# Nanobody mutations against an EVE domain-containing protein

The starting design is a nanobody (VHH) that sits across several strands and adjoining loops of an EVE domain-containing protein from flowering plants (Mesangiospermae). All structures and outcomes here are computed from predicted interfaces, not measured.

Target sequence: MGKEKQYWLLKTEPGEWSWDDQASNGGISNWDGVKNKQAQKNLKAMKLNDLCFFYHSGSNARRVVGVVTVVKEWYDEGGEGVVDVKAVGEMRRPLDLKELKGDEGLKGFQLFRQPRLSVVPVSKEVWERVCELGGGFEGDGKDDGGDDVDG

Starting nanobody: EVQLVESGGGLVQPGRSLTLSCAASGFPSDYGLMGWYRQAPGKQRELVAAIVYGDTVYADSVKGRFTISRDNAKNSIYLQMNSLRPEDTALYYCALVVSVSSSPSRPPEAYWGQGTQVTVSS

Modelled complex:
């Protein structure tokens, strides 16, 4: 009860911490260095098993490239709020910011409205649409029987 | 304090099997990874197999041949190594990794055993 999965997007500059860095050493990291107050509030709202898009920020890098999951909820580490994440898998097709902005189903995506926010809430509807555009991600487990209805 | 004691290494012929054991004590209250790394002469230490927040991870070179398992009651992990090849020759380390910072200036916090030698030779 009260365990509905939430969705997020985490921004990182790949010259500092890339997807390849995240996927190394068993895929684990402490998601630290978050100083913005709203981003910290968002980190504190995360729960175990929440899913986060891994987003490369910065010039010529702006794209959703992978997915991580929350494995340790918010804690204080030397005066800084941190969560721990683990790599789940790469997007089967990485999605550039330009492609995302051009999609009619993503008009409510907070990524577009808060360009300076490094920890972004993502609605379930937006999550599903981004995954649809990217063909899902490795480890998403979508081979079970679903509804009979396509669409 | 954290202590990791490896055992089970030795000299074996190609195609044979070995089981490595790692007994752990002094666990921190939380950690991200417990598993096996190896270092062959002239090479960097590489992850072989680990349990990462309940999931198993394997290097591509050992998938299908090696199996990691855990006995929580004995605070031990094991590495079953089947179909051993000369290229598996290395010093095998048990490791417990508490943290890996996404900040490049922070050192990782990890604990290592002394290592157990595995030599695969005719």
């Amino acid at each position: 009860m009260g365990k509905e999965k939430q969705y997020w997007l985490l921004k990182t500059e790949p010259g500092e911490w890339s997807w390849d860095d995240q996927a190394s050493n068993g895929g684990i990291s402490n998601w630290d260095g978050v100083k913005n107050k709203q981003a910290q509030k968002n980190l504190k709202a995360m729960k175990l098993n929440d899913l986060c898009f891994f987003y490369h920020s910065g010039s010529n890098a702006r794209r959703v490239v992978g997915v991580v999951t929350v494995v340790k909820e918010w804690y204080d580490e030397g005066g800084e709020g941190v969560v721990d994440v683990k790599a789940v898998g790469e997007m089967r097709r990485p999605l550039d910011l330009k492609e995302l902005k051009g999609d009619e189903g993503l008009k409510g995506f907070q990524l577009f409205r808060q360009p300076r926010l490094s920890v972004v809430p993502v609605s379930k509807e937006v999550w599903e649409r981004v995954c649809e555009l990217g063909g899902g991600f490795e480890g998403d487990g979508k081979d079970d029987g679903g509804d009979d209805v396509d669409g | 304090e954290v202590q990791l004691v490896e055992s089970g290494g030795g000299l074996v012929q190609p195609g044979r099997s070995l089981t490595l054991s790692c007994a752990a004590s002094g666990f921190p209250s939380d950690y991200g990874l417990m598993g096996w790394y190896r270092q062959a002469p002239g090479k960097q230490r590489e992850l072989v197999a680990a349990i990462v927040y309940g999931d198993t991870v394997y290097a591509d070179s050992v998938k299908g041949r090696f199996t990691i398992s855990r006995d929580n009651a004995k605070n031990s992990i094991y590495l079953q190594m089947n179909s051993l090849r000369p290229e598996d020759t290395a010093l095998y380390y048990c490791a417990l990794v508490v943290s890996v910072s996404s900040s490049p200036s922070r050192p990782p916090e990890a604990y290592w055993g002394q290592g157990t030698q595995v030599t695969v030779s005719s």

Numbering is sequential along each chain and follows no antibody scheme. In CDR3, binder V100 and S102 pair their backbones with that of target strand residue N30, while resting against target I28 and W17, respectively. Binder S101, S102 and S103 hydrogen-bond to target loop residue D32, and binder R106 forms salt bridges with target D32 and E80.

In CDR2, binder V52 lies against target G26 and K86, and binder Y53 covers target I28 and V71 while hydrogen-bonding to target D84. Salt bridges join binder D55 to target K86 and binder D30, in CDR1, to target K72. Each trial mutates the incumbent, the best design so far.

## Trial 1: Y53V/V100S

Model output for Y53V/V100S shows greatly impaired binding, so the starting design remains the incumbent. The variant cannot be placed reliably on the target. Binder position 53 loses the ring and hydroxyl suited to target I28, V71 and D84, while position 100 turns polar beside target I28. Either loss could be responsible.

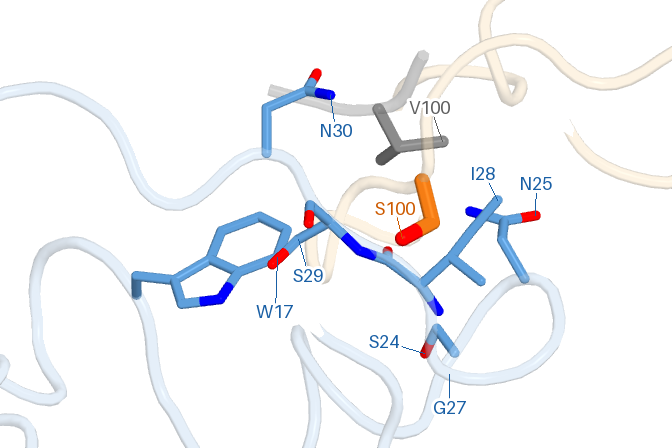
V100S laid onto the earlier pose, with the old side chain gray, the new one orange and target residues including W17, I28 and N30 blue. Each close-up shows one of several predicted models, with close polar atoms joined by dashes; the description keeps to bonds found in a majority of the models.

## Trial 2: S102V

The S102V variant is predicted to gain affinity and becomes the incumbent. This CDR3 position gives up its hydroxyl hydrogen bonds but keeps the backbone pairing with target N30, and now meets target W31 as well as W17. Binder V100 also reaches W17, and binder R106 settles against target D32. A nonpolar side chain probably suits the tryptophan rings better than serine does.

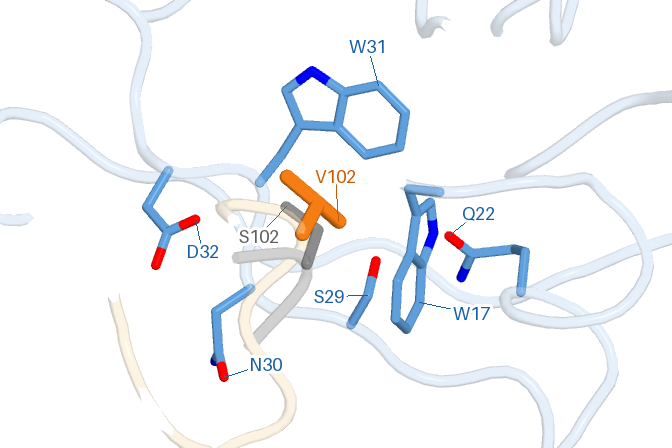
S102V beside target W17, N30, W31 and D32.

## Trial 3: V102A

Computationally, the binder carrying V102A binds less favorably than the incumbent, so valine stays. Alanine keeps the same partners, target W17, W31, N30 and D32, although binder R106 no longer rests against D32. Its lone methyl group presumably fills the space by the tryptophans less completely.

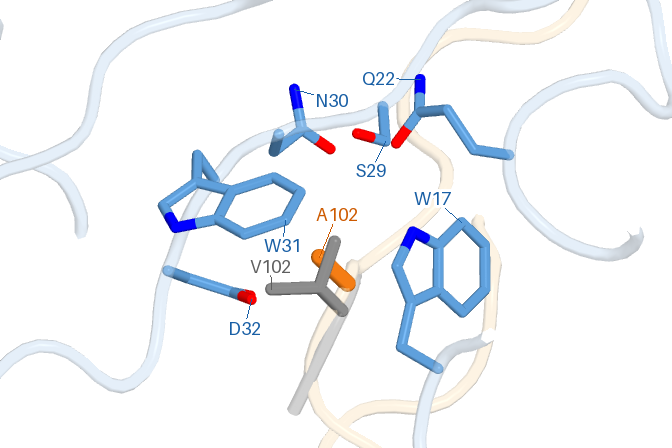
V102A beside target W17, N30, W31 and D32.

## Trial 4: V100H

For V100H, the model reports severely impaired binding, and the mutation is dropped. The incumbent's valine lies against target W17 and I28 while its backbone pairs with target N30. Histidine yields no dependable complex, perhaps because a larger, polar ring fits poorly between these nonpolar neighbors.

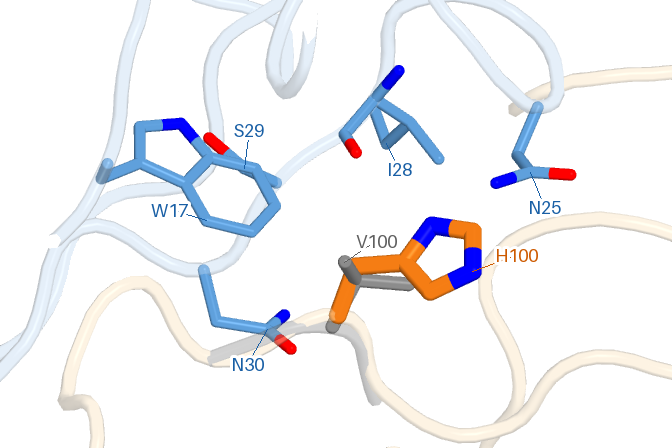
V100H near target W17, I28 and N30.

## Trial 5: V100M

The V100M variant is expected to lose much of the incumbent's affinity and is set aside. Methionine is nonpolar, as target W17 and I28 would seem to prefer, yet the binding mode becomes uncertain. This suggests that shape matters too, and that a long, flexible chain cannot stand in for compact valine.

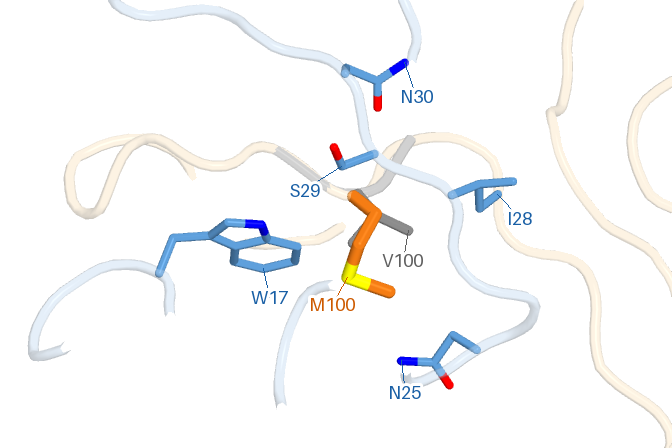
V100M near target W17, I28 and N30.

## Trial 6: D30Q/V102D

Computationally, the binder carrying D30Q/V102D binds far less favorably than the incumbent, and neither mutation is kept. No reliable arrangement emerges. Glutamine removes the CDR1 charge that pairs with target K72, while aspartate brings a charge to the CDR3 position facing target W17 and W31. Burying that charge could be costly, but the two effects are not separated.

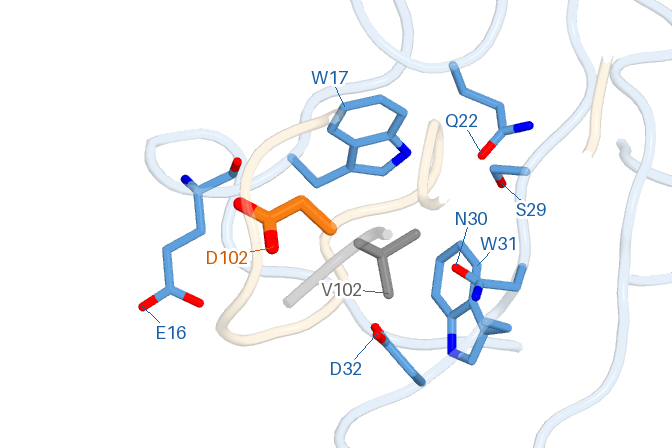
V102D with target W17, N30, W31 and D32.

## Trial 7: V102F

Model output for V102F indicates sharply impaired binding, leaving the incumbent in place. Valine fits against target W17 and W31, whereas the phenylalanine variant has no well-defined placement. The ring may be too bulky to sit there while the binder backbone pairs with target N30.

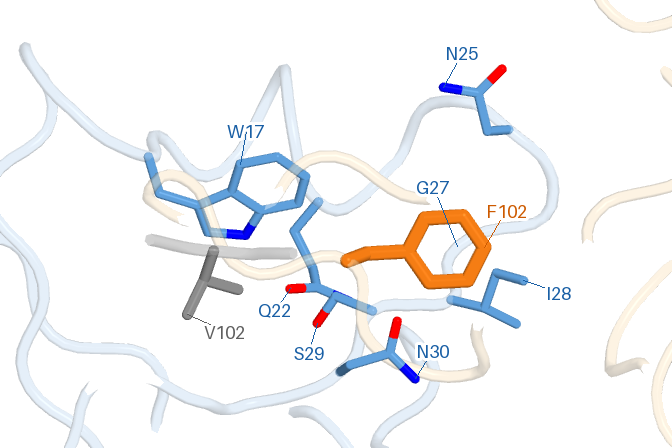
V102F laid onto the earlier pose, with target W17, Q22, I28 and N30.

## Trial 8: V100L

The V100L variant is predicted to suffer a large loss of affinity and is not retained. Even this conservative mutation beside target W17 and I28 leaves the complex unresolved. Like histidine and methionine, leucine is larger than valine and lacks its beta branch. Valine's size and preference for an extended backbone may both support the pairing with target N30.

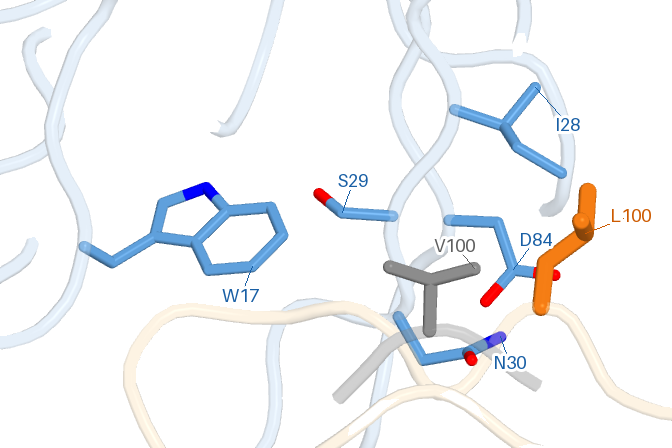
V100L laid onto the earlier pose, with target W17, I28 and N30.

## Trial 9: S103N

Computationally, the binder carrying S103N binds more favorably than the incumbent, and the mutation joins S102V. The CDR3 serine has a backbone hydrogen bond to target D32, which asparagine only grazes in this model. Elsewhere, binder framework residue L47 gains contact with target N25. A small shift in seating is possible, but the local contacts do not explain the gain.

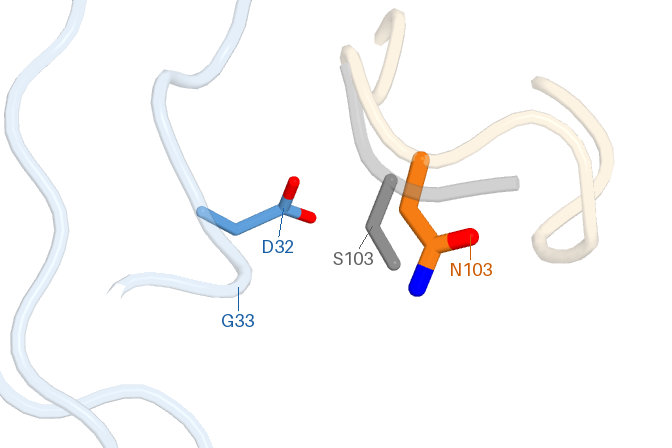
S103N next to target D32 and G33.

## Trial 10: D30N/S99R

For D30N/S99R, the model reports essentially unaltered binding, and the incumbent stands. At binder position 30, a hydrogen bond replaces the salt bridge to target K72. In CDR3, S99 only brushes target N30, and arginine adds similarly faint contact with target D32 and E77. The charge at position 30 may be dispensable, or the mutations may offset each other.

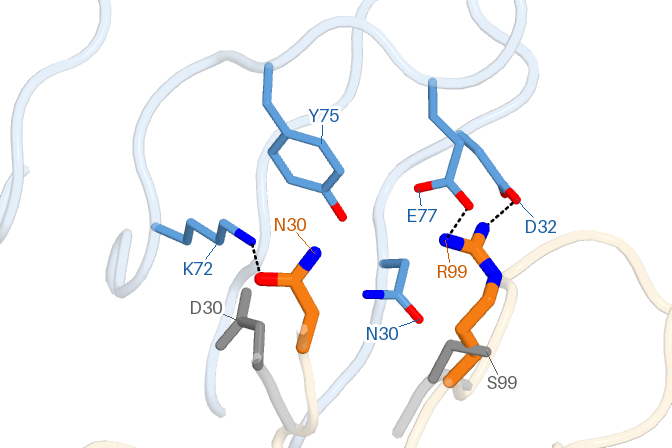
D30N/S99R with target N30, D32, K72 and E77.

## Trial 11: Y53K/S99G

The Y53K/S99G variant is expected to lose a great deal of affinity, so both mutations are dropped. Its position on the target is uncertain. Lysine replaces the CDR2 ring covering target I28 and V71 with a flexible, charged chain. Glycine removes little direct contact but could loosen CDR3 just ahead of its backbone pairing, so either mutation may contribute.

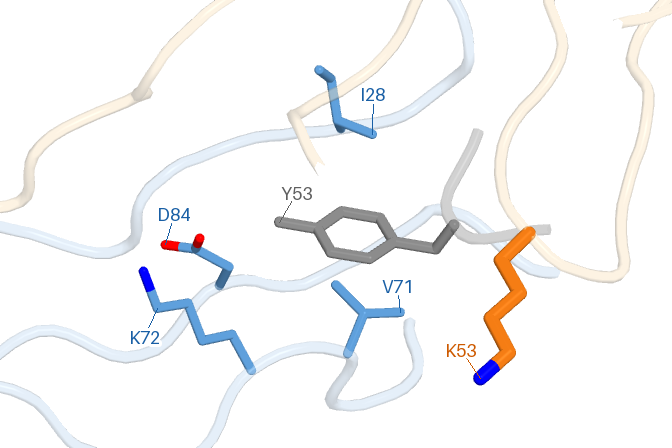
Y53K laid onto the earlier pose, with target I28, V71, K72 and D84.

## Trial 12: V97G

Computationally, the binder carrying V97G binds much less favorably than the incumbent and is discarded. Binder V97 makes only glancing contact with target I28, too little to explain why the variant lacks a credible docking position. Its side chain may instead support the base of CDR3, which glycine would leave more mobile.

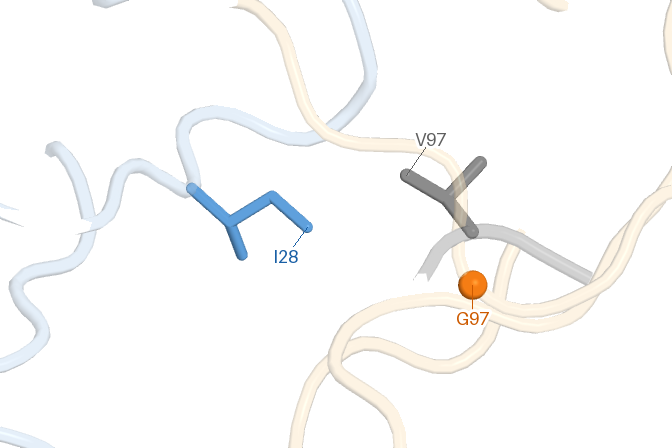
V97G laid onto the earlier pose, with target I28.

## Trial 13: Y53F/V97I

Model output for Y53F/V97I shows heavily impaired binding, and the incumbent is unchanged. Although both mutations are chemically modest, no trustworthy complex results. Phenylalanine keeps the ring that meets target I28 and V71 but has no hydroxyl to offer target D84, while isoleucine adds bulk at the base of CDR3. The cause could be the missing hydrogen bond, crowding or both.

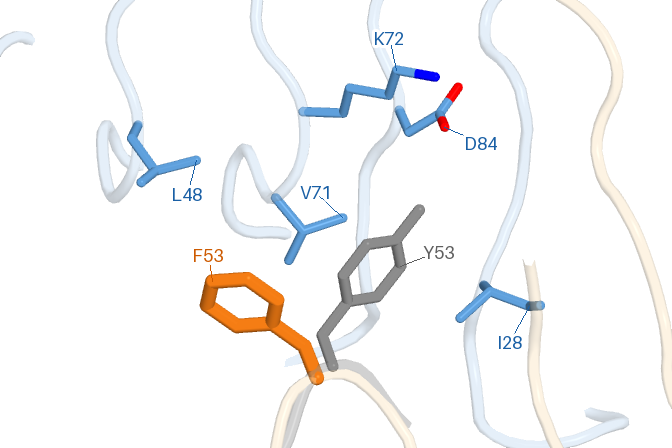
Y53F laid onto the earlier pose, with target I28, V71, K72 and D84.

## Trial 14: G32K/S99R

The G32K/S99R variant is predicted to gain affinity, and both mutations enter the incumbent. In CDR1, glycine scarcely reaches target I28. Lysine lies along it, hydrogen-bonds to target Y75 and forms a salt bridge with target D84, despite the like charge of target K72 nearby. Binder L33 gains contact with target N25, and binder V100 trades target I28 for S29.

Binder R99, like the serine before it, only skims target N30. The contacts make lysine the likelier contributor, but neither mutation is tested alone.

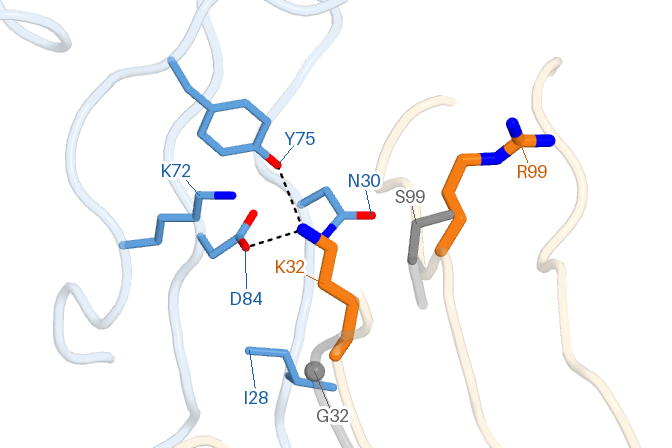
G32K/S99R with target I28, N30, K72, Y75 and D84.

## Trial 15: V102F

Computationally, V102F on this updated background binds far less favorably than the incumbent, so valine is retained. This time the complex is defined, with the ring against target W17, W31 and D32, and binder V100 back in contact with target I28. However, position 102 loses its backbone hydrogen bonds to target N30 and D32. Accommodating the ring appears to cost the backbone pairing, which fits the size limit inferred in trial 7.

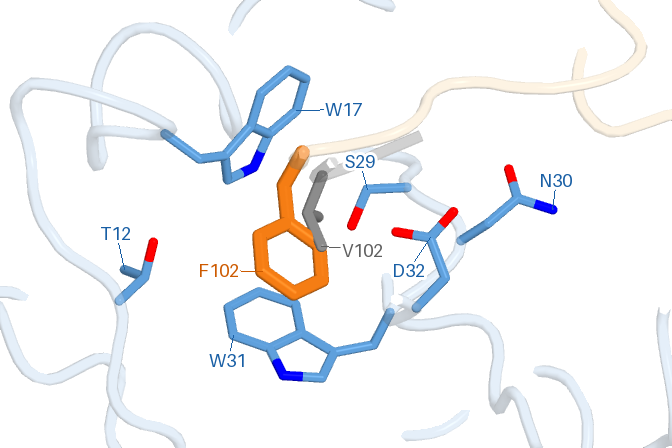
V102F with target W17, N30, W31 and D32.

## Trial 16: R106K

For R106K, the model reports about the same binding, and arginine stays. In the incumbent, this CDR3 arginine forms a salt bridge with target D32. Lysine keeps that bridge and also pairs with target E80, while binder K32 gains contact with target N30. Either positive side chain seems adequate for this acidic patch.

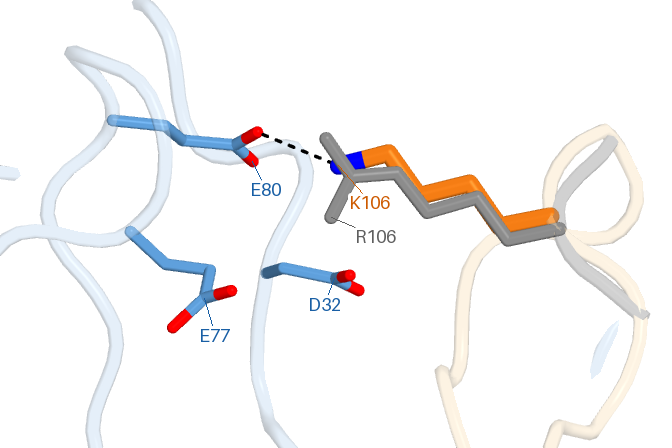
R106K near target D32, E77 and E80.

## Trial 17: E109Y

The E109Y variant is expected to roughly keep the incumbent's affinity and is not carried forward. Neither glutamate nor tyrosine at this CDR3 position makes lasting contact with the target, which probably explains the tolerance. Binder R106 gains a salt bridge to target E77 without evident benefit.

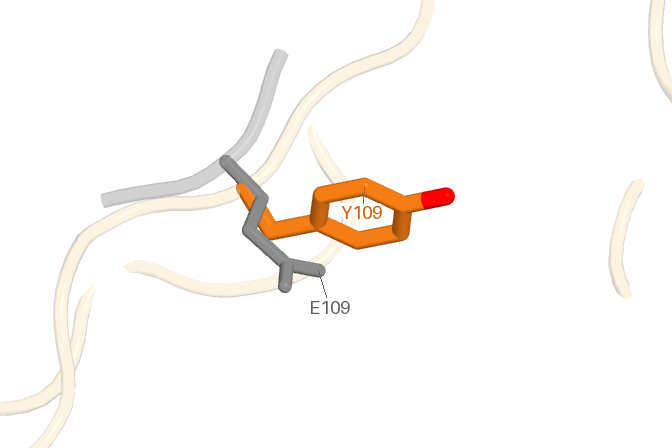
E109Y, with no target residue close enough to be drawn.

## The final design: G32K/S99R/S102V/S103N

The best design of the series is the incumbent from trial 14. It has a confidently modelled interface and is predicted to bind far better than the start.

Final nanobody: EVQLVESGGGLVQPGRSLTLSCAASGFPSDYKLMGWYRQAPGKQRELVAAIVYGDTVYADSVKGRFTISRDNAKNSIYLQMNSLRPEDTALYYCALVVRVSVNPSRPPEAYWGQGTQVTVSS

In this complex, binder L33, Y37 and L47 gather around target N25, binder V52 and V57 cover target G26, and binder P104 meets target E16. Binder N103 shows a backbone hydrogen bond to target D32, as the original serine does.

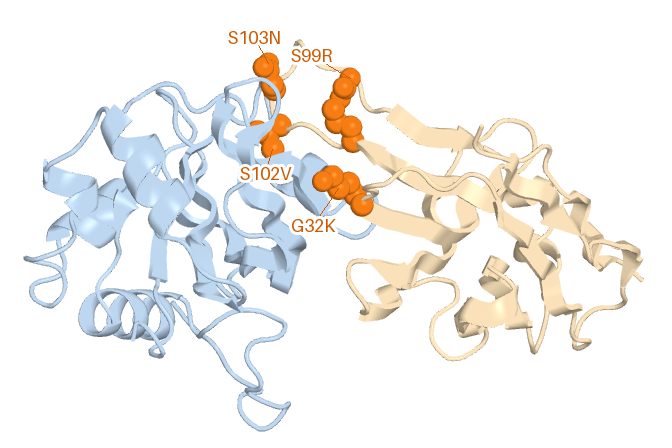
The whole final complex, with the target pale blue, the binder pale orange and side chains that differ from the start as orange spheres.

## What this target wants from a binder

The predictions favor a CDR3 that pairs its backbone with target N30 and presents compact, beta-branched, nonpolar side chains toward target W17 and W31. Valine is the best residue tried at both binder positions 100 and 102. Histidine, methionine and leucine are strongly disfavored at 100. At 102, serine and alanine fall short, and phenylalanine is much worse. Near target D32, the models prefer asparagine to serine at binder 103 and accept arginine or lysine at 106.

Around target I28 and D84, the favored design has tyrosine at binder 53 and lysine at 32, each combining nonpolar contact with a polar tip, although the lysine is only tested alongside R99. Binder D30 and D55 complement target K72 and K86, and binder position 109 appears permissive.

The predictions argue against extra bulk at binder 100 or 102 and against glycine at 97, despite that position's faint target contact. Replacing Y53, or placing serine at 100 or aspartate at 102, also looks risky, though that evidence comes only from paired mutations.